# Shaping a helical minibinder against a Pseudomonas Lar protein

The target was a Lar-family restriction alleviation protein from Pseudomonas, or possibly one domain of it: MECHVCNQAAEEGDSVGDYVAVDCTDCGRYRISGTVIGQLERGRWLDTAASQQWLEEQRRDGVESPLITTSNVVWDGVWVQG

The starting design was a 65-residue minibinder: SELREMLYEIISRLLDIMISIRRRMKSPGVSGEEARILRRILERLMRINLEVERILREVERAEQQ

Structure prediction before any mutation:
């Protein structure tokens, strides 16, 4: 599968509820909501550098697999208008 | 379905508004009081967005039968 953050090859892990796990070599492990994926499919995208920085900050704070939701990406400024 | 696509469009419009508010909050010219008010509005819009997302998930579940 293609990483939702950087578009490089990545592994899709188990889905839990509405979230999909992703293991990307460049971005690390994260989870992402189906709603964010749906928005990406409809022409939006995430700022790669900002998203990678946010993921790293979350892991530094002890969150092993950060969760990307519409709320998180808006508040942290990683959402790019398409 | 038309309903599902309408819900995605509503979320998209909410995202545009919330992104604009956040950008204004980070503007060098915004006062602390203005930023506080904008944060309050943004927090309420995020709550509305969550409710629309819950409705979308219900619609998607119903459409998969």
């Amino acid at each position: 599968m293609e990483c939702h953050v950087c578009n490089q090859a990545a592994e899709e892990g188990d889905s839990v509820g509405d979230y999909v796990a992703v293991d990307c070599t460049d971005c690390g492990r994260y989870r992402i909501s189906g709603t964010v994926i749906g928005q990406l499919e409809r022409g939006r995208w995430l700022d790669t550098a900002a998203s990678q920085q946010w993921l790293e900050e979350q892991r530094r704070d002890g969150v092993e697999s950060p969760l990307i939701t519409t709320s998180n990406v808006v508040w942290d400024g990683v959402w790019v208008q398409g | 379905s038309e309903l599902r696509e309408m819900l995605y469009e509503i979320i998209s419009r909410l995202l545009d508004i919330m992104i604009s508010i956040r950008r204004r909050m980070k503007s060098p010219g915004v006062s602390g009081e203005e930023a506080r008010i904008l944060r309050r509005i943004l927090e309420r819009l995020m709550r509305i967005n969550l409710e629309v997302e819950r409705i979308l998930r219900e619609v998607e579940r119903a459409e998969q039968q």

The site combined a helical stretch of the target, carrying Thr35, Gly38, Gln39 and Arg42, with target loops carrying Asp18, Arg44, Thr70, Ser71, Val74, Trp75, Trp79 and Gln81. The binder's first helix ran from the target helix toward the two tryptophans, while its second ran back from target Trp75 toward target Asp18. All structures and binding effects described here were computed, not measured. Below, target residues are labelled as such, and all others belong to the binder.

## The second helix

The first variant put isoleucine in place of Leu56, which only grazed target Thr35. With isoleucine there, the target was predicted to be engaged worse than by the starting design. The new side chain remained marginal, but Tyr8 lost its backbone hydrogen bond with target Gln39, and Ile11 shifted from target Thr35 to that glutamine. Branching nearer the backbone may have disturbed how the helices sat together.

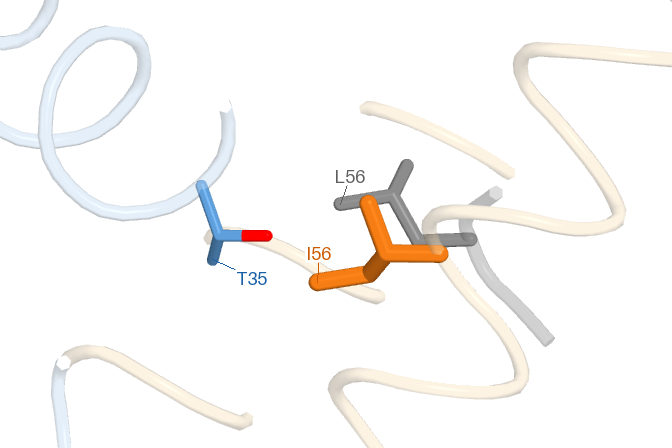
Isoleucine in place of Leu56 near target Thr35, with the old side chain gray, the new one orange and target residues blue. Each close-up shows one of several predicted models, with close polar atoms joined by dashes; a bond that most other predictions lack is treated as absent in the text.

Next came phenylalanine in place of Met46, which lay against target Ser71 and Trp75. Judged against the starting design, it conferred diminished predicted binding. The ring kept both partners and Glu43 gained contact with target Trp75, so the contacts did not explain the decline.

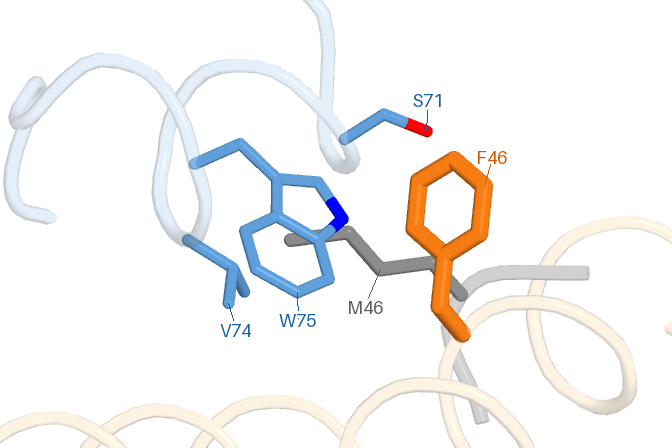
Phenylalanine in place of Met46, with target Ser71, Val74 and Trp75.

## Around target Arg44

Valine was tried in place of Ser12, a first-helix residue hydrogen-bonded to target Arg44, partly through backbone atoms. This pushed predicted binding sharply downward. No reliable bound arrangement emerged. Valine lacks serine's hydroxyl and is bulkier, so it probably could not make the same close polar contact.

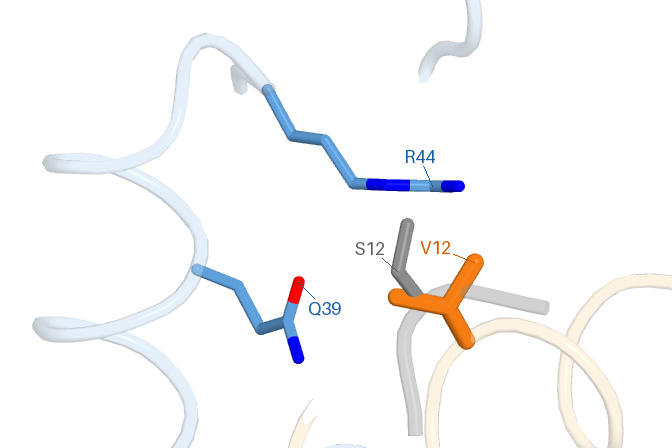
Valine in place of Ser12, with target Gln39 and Arg44.

One turn along, tryptophan went in place of Asp16, which formed a salt bridge with target Arg44. With tryptophan present, modelled engagement was far worse than for the starting design. The ring rested on target Gln81 instead, Ser12 lost its backbone hydrogen bond, and Leu15 came away from target Arg44 and Trp79. The large side chain apparently both removed a polar link and unseated its neighbours.

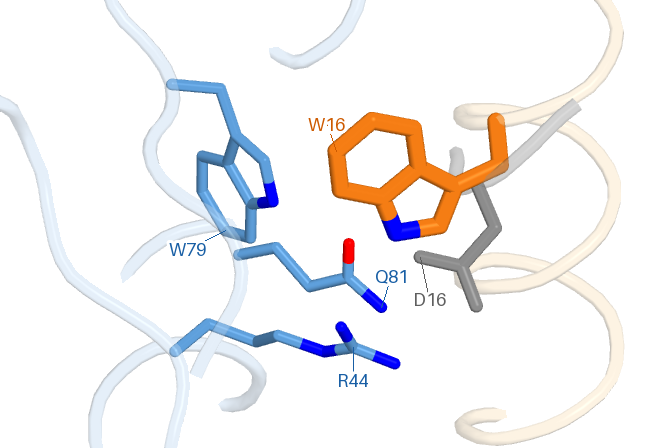
Tryptophan in place of Asp16, with target Arg44, Trp79 and Gln81.

## The target loop from Thr70 to Trp79

Histidine was put in place of Leu50, a second-helix residue that just brushed target Ser71. Compared with the starting design, it conferred essentially no change in predicted binding and was not kept. Histidine made no lasting target contact, suggesting that this position contributed little to the interface.

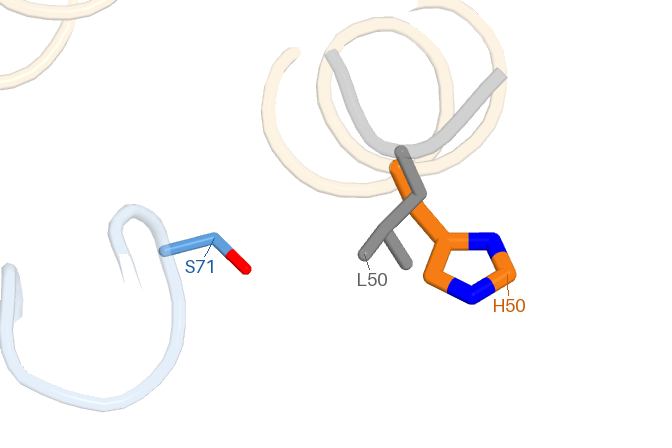
Histidine in place of Leu50, with target Ser71.

Another variant had proline in place of Arg22, which reached from the first helix to lie on target Trp75 and hydrogen-bond to the backbone of target Val74 and Trp75. Proline pushed computed binding upward, making this the best design so far. It kept the tryptophan contact without those bonds, and Arg23 gained a hydrogen bond to target Gln81. Meanwhile Leu15, Met18 and Asn49 lost their respective links to target Gln39, Val74 and Thr70. Proline usually bends or ends a helix, so a local change of shape may have helped, though the contacts alone did not account for the gain.

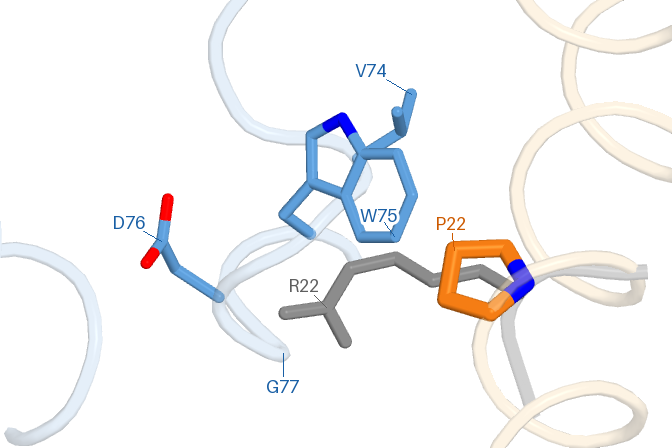
Proline in place of Arg22, with target Val74, Trp75, Asp76 and Gly77.

On that design, proline was also tried in place of Leu15, which nestled against target Arg44, Thr70 and Trp79. With this proline added, the target was predicted to be engaged far worse than by the best design so far. The binder could not be placed with confidence. In the middle of the first helix, proline probably distorted the backbone as well as removing leucine's hydrophobic bulk.

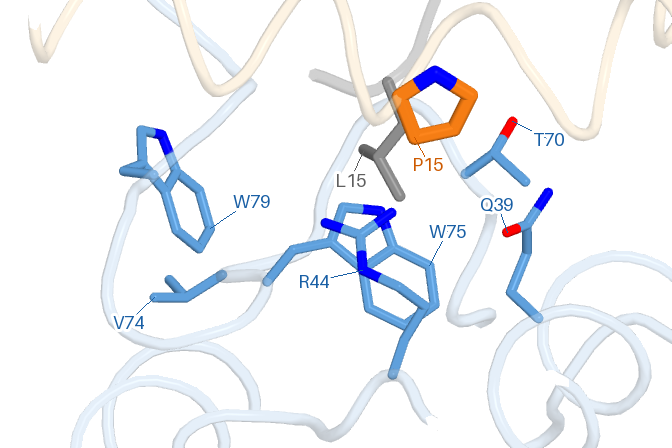
Proline in place of Leu15, with target Gln39, Arg44, Thr70, Val74, Trp75 and Trp79.

## The target helix and the tryptophan end of the site

Three replacements came together: tryptophan in place of Tyr8, methionine in place of Ile11 and lysine in place of Glu53. All three old residues touched target Thr35. Tyr8 also met target Gly38, Gln39 and Arg42, and Glu53 hydrogen-bonded to target Thr70. Judged against the best design so far, the set conferred weaker predicted binding. Each new residue still touched target Thr35, and Lys53 reached target Asp18, but the hydrogen bonds with target Gln39 and Thr70 disappeared. Those losses may have mattered, although no single replacement could be blamed.

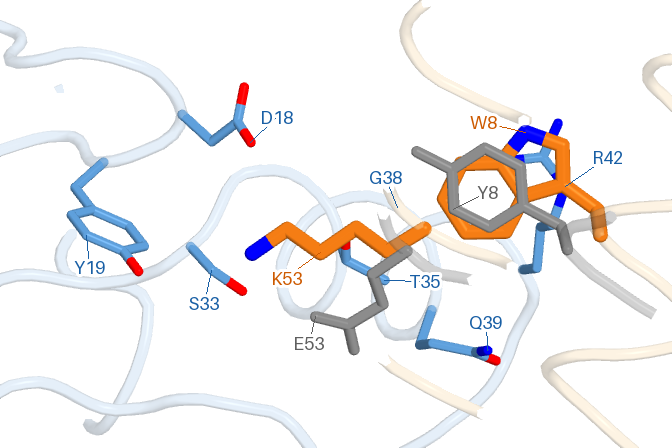
Tryptophan in place of Tyr8 and lysine in place of Glu53, with target Asp18, Tyr19, Ser33, Thr35, Gly38, Gln39 and Arg42.

Valine then went in place of Met25, which lay on target Trp75 late in the first helix. It moved predicted binding upward and was carried forward with Pro22. Valine kept that contact, and Arg39 regained its own with the same tryptophan. A compact hydrophobic side chain may have let the ring settle better against both helices.

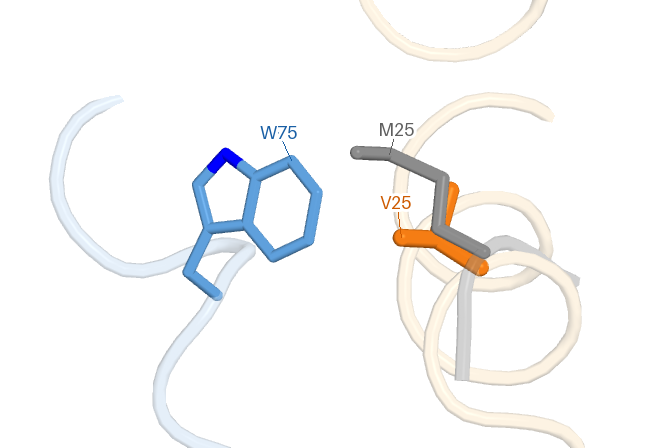
Valine in place of Met25, with target Trp75.

At the other end of that helix, glutamine was put in place of Glu5, the salt-bridge partner of target Arg42. With glutamine there, computed engagement was far poorer than for the best design so far. Gln5 scarcely reached the arginine. Because glutamine is nearly glutamate's size but neutral, the lost charge was the likely cause.

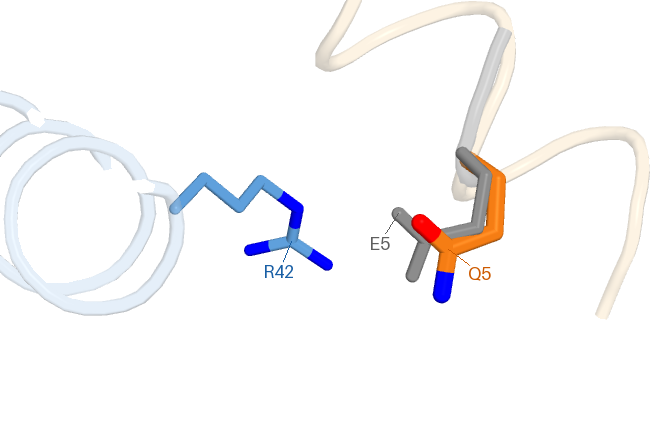
Glutamine in place of Glu5, with target Arg42.

Histidine was tried in place of Arg23, which rested against target Gln81 and hydrogen-bonded to it. Relative to the best design so far, it left predicted binding about the same, and arginine stayed. Histidine retained the hydrogen bond without the packing, suggesting that either polar side chain could serve.

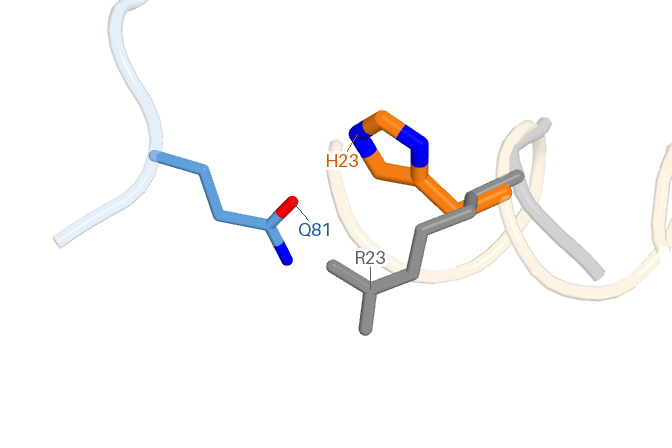
Histidine in place of Arg23, with target Gln81.

In the second helix, serine went in place of Glu53, which touched target Thr35 and hydrogen-bonded to target Thr70. This drove modelled binding steeply downward. Serine touched and hydrogen-bonded to target Thr35 only, and Tyr8 lost contact with that residue. Serine was probably too short to span both threonines.

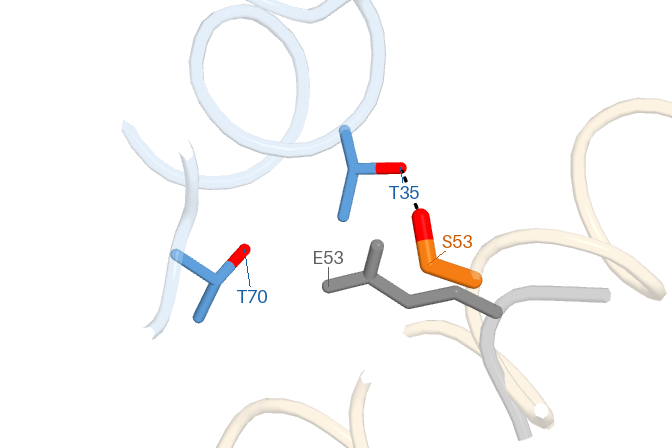
Serine in place of Glu53, with target Thr35 and Thr70.

Histidine was next put in place of Pro22, which sat against target Trp75. With histidine there, the target was expected to be engaged far worse than by the best design so far. His22 kept the contact and added a hydrogen bond to the tryptophan's backbone, while Met46 and Asn49 also gained contacts. However, Val25 left target Trp75, and Ile19 and Arg23 lost links to target Gln81. Both arginine and histidine bonded to this loop yet trailed proline, suggesting that local shape mattered more than that bond.

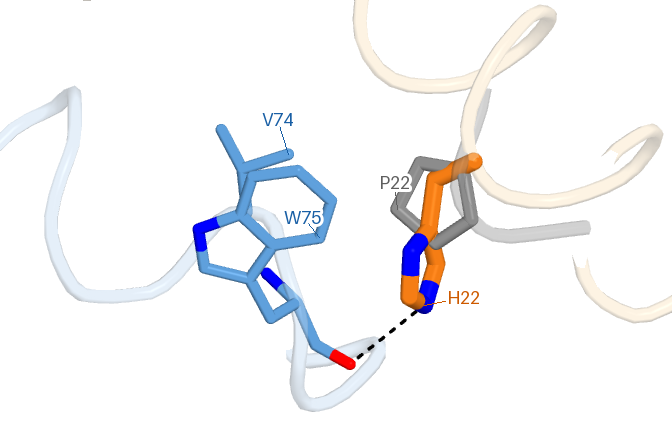
Histidine in place of Pro22, with target Val74 and Trp75.

## Along the first helix and its surroundings

One variant combined arginine in place of Glu9, threonine in place of Asp16 and isoleucine in place of Leu56. Glu9 had no persistent target contact, Asp16 paired with target Arg44, and Leu56 skimmed target Thr35. Judged against the best design so far, the combination conferred improved predicted binding, and all three were kept. Thr16 held target Arg44 through a hydrogen bond, while Arg9 and Ile56 gained no contacts. Glu53 added a hydrogen bond to target Thr35, and Tyr8 and Ile11 settled against target Gln39, with Tyr8 losing its backbone bond there. Ile56 alone had been unfavourable in the starting design, so its companions or the changed background may have made the difference, but none could be credited individually.

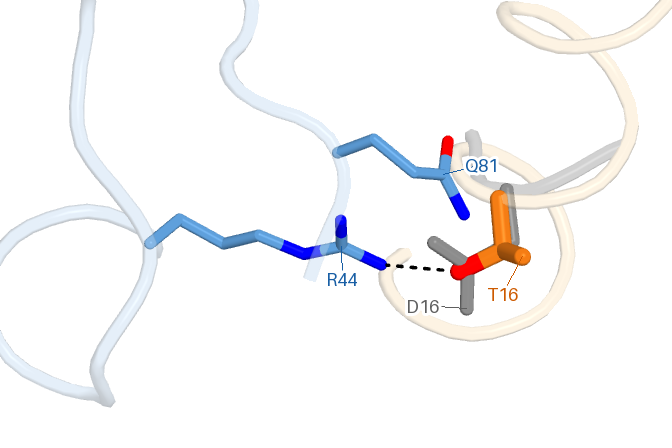
Threonine in place of Asp16, with target Arg44 and Gln81.

Glutamate followed in place of Val25, which leaned on target Trp75. It pushed predicted binding far downward. Glu25 hardly met the ring, and Lys26 lost a hydrogen bond to that tryptophan's backbone. A carboxylate, which prefers water, probably suited this aromatic surface less than valine or methionine did.

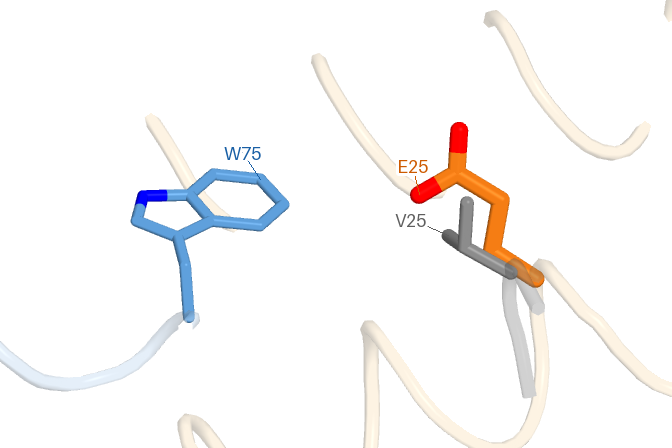
Glutamate in place of Val25, with target Trp75.

Another combination put aspartate in place of Glu5, phenylalanine in place of Tyr8 and methionine in place of Leu15. Glu5 paired with target Arg42, Tyr8 covered target Gly38, Gln39 and Arg42, and Leu15 touched target Arg44 and Trp79. With these replacements, modelled engagement was far worse than for the best design so far. Yet Asp5 kept the salt bridge, and Phe8 and Met15 kept the old partners and added others. Pro22 did lose target Val74, and Glu53 its hydrogen bond to target Thr35, but the contacts neither explained so large a drop nor singled out a replacement.

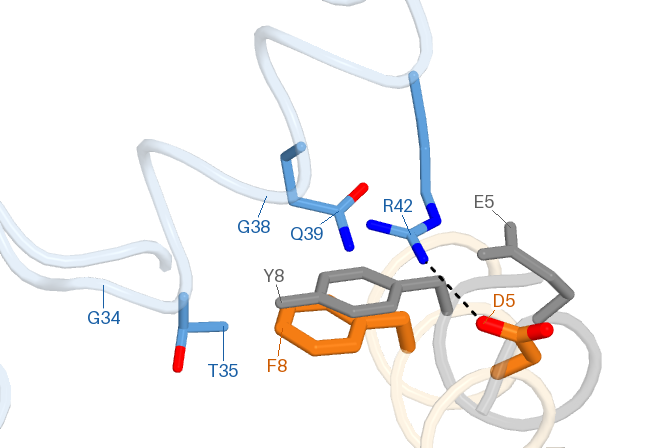
Phenylalanine in place of Tyr8 and aspartate in place of Glu5, with target Gly34, Thr35, Gly38, Gln39 and Arg42.

Lysine was then tried in place of Leu15, still lying against target Arg44 and Trp79. Compared with the best design so far, it conferred greatly diminished predicted binding. No dependable model of the complex resulted. Burying a positive charge beside an arginine, where a hydrophobic side chain had been, was probably costly.

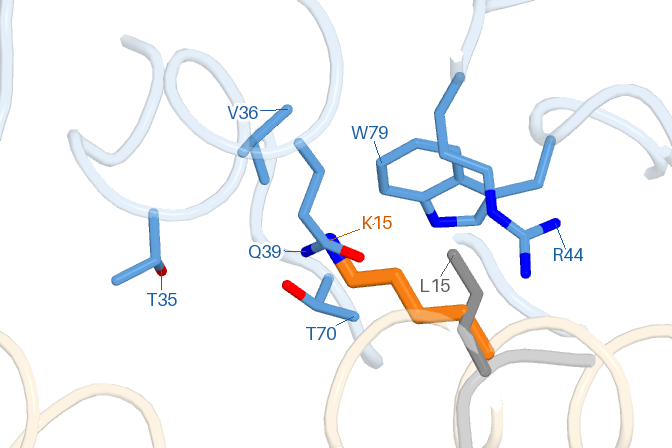
Lysine in place of Leu15, laid onto the earlier design's pose, with target Thr35, Val36, Gln39, Arg44, Thr70 and Trp79.

Valine went in place of Leu7, which had no stable contact with the target. This moved computed binding downward, and leucine stayed. Valine had no such contact either, but Glu53 lost its hydrogen bond to target Thr35, while Ile11 and Met18 gained contacts with target Thr35 and Val74, respectively. The effect was presumably indirect, perhaps through valine's weaker preference for helices.

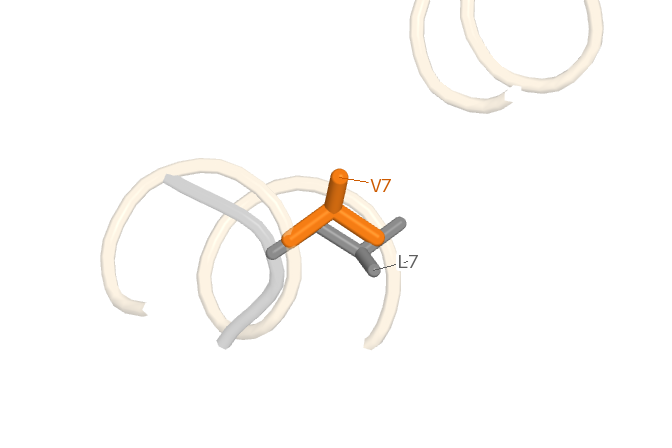
Valine in place of Leu7, with no target residue near enough to be drawn.

## The whole interface

The best design overall had this sequence: SELREMLYRIISRLLTIMISIPRRVKSPGVSGEEARILRRILERLMRINLEVERIIREVERAEQQ

It carried Arg9, Thr16, Pro22, Val25 and Ile56. It was predicted to bind far better than the starting design, and its interface was modelled with confidence.

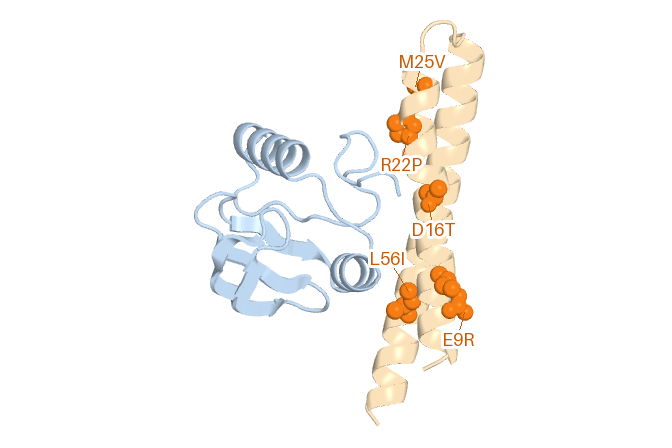
The whole final complex, with the target pale blue, the binder pale orange and side chains that differ from the start as orange spheres.

The predictions favoured polar partners for the target's arginines: glutamate at binder position 5 for target Arg42, and serine at 12 with a small polar residue at 16 for target Arg44. Among these, Tyr8 covered the target helix and Leu15 supplied hydrophobic packing against target Arg44 and Trp79. Around target Trp75, they favoured proline at 22 and a compact hydrophobic residue at 25. On the second helix, they preferred methionine to phenylalanine at 46, and a glutamate at 53 long enough to reach target Thr35 and Thr70. Positions 23 and 50 tolerated histidine.

The predictions argued against removing the charge at 5, putting valine at 12, placing proline or a positive charge at 15, adding a large ring at 16, using histidine at 22 or a negative charge at 25, and shortening 53. They also favoured caution with seemingly mild replacements, even at positions such as 7 that made no steady contact with the target.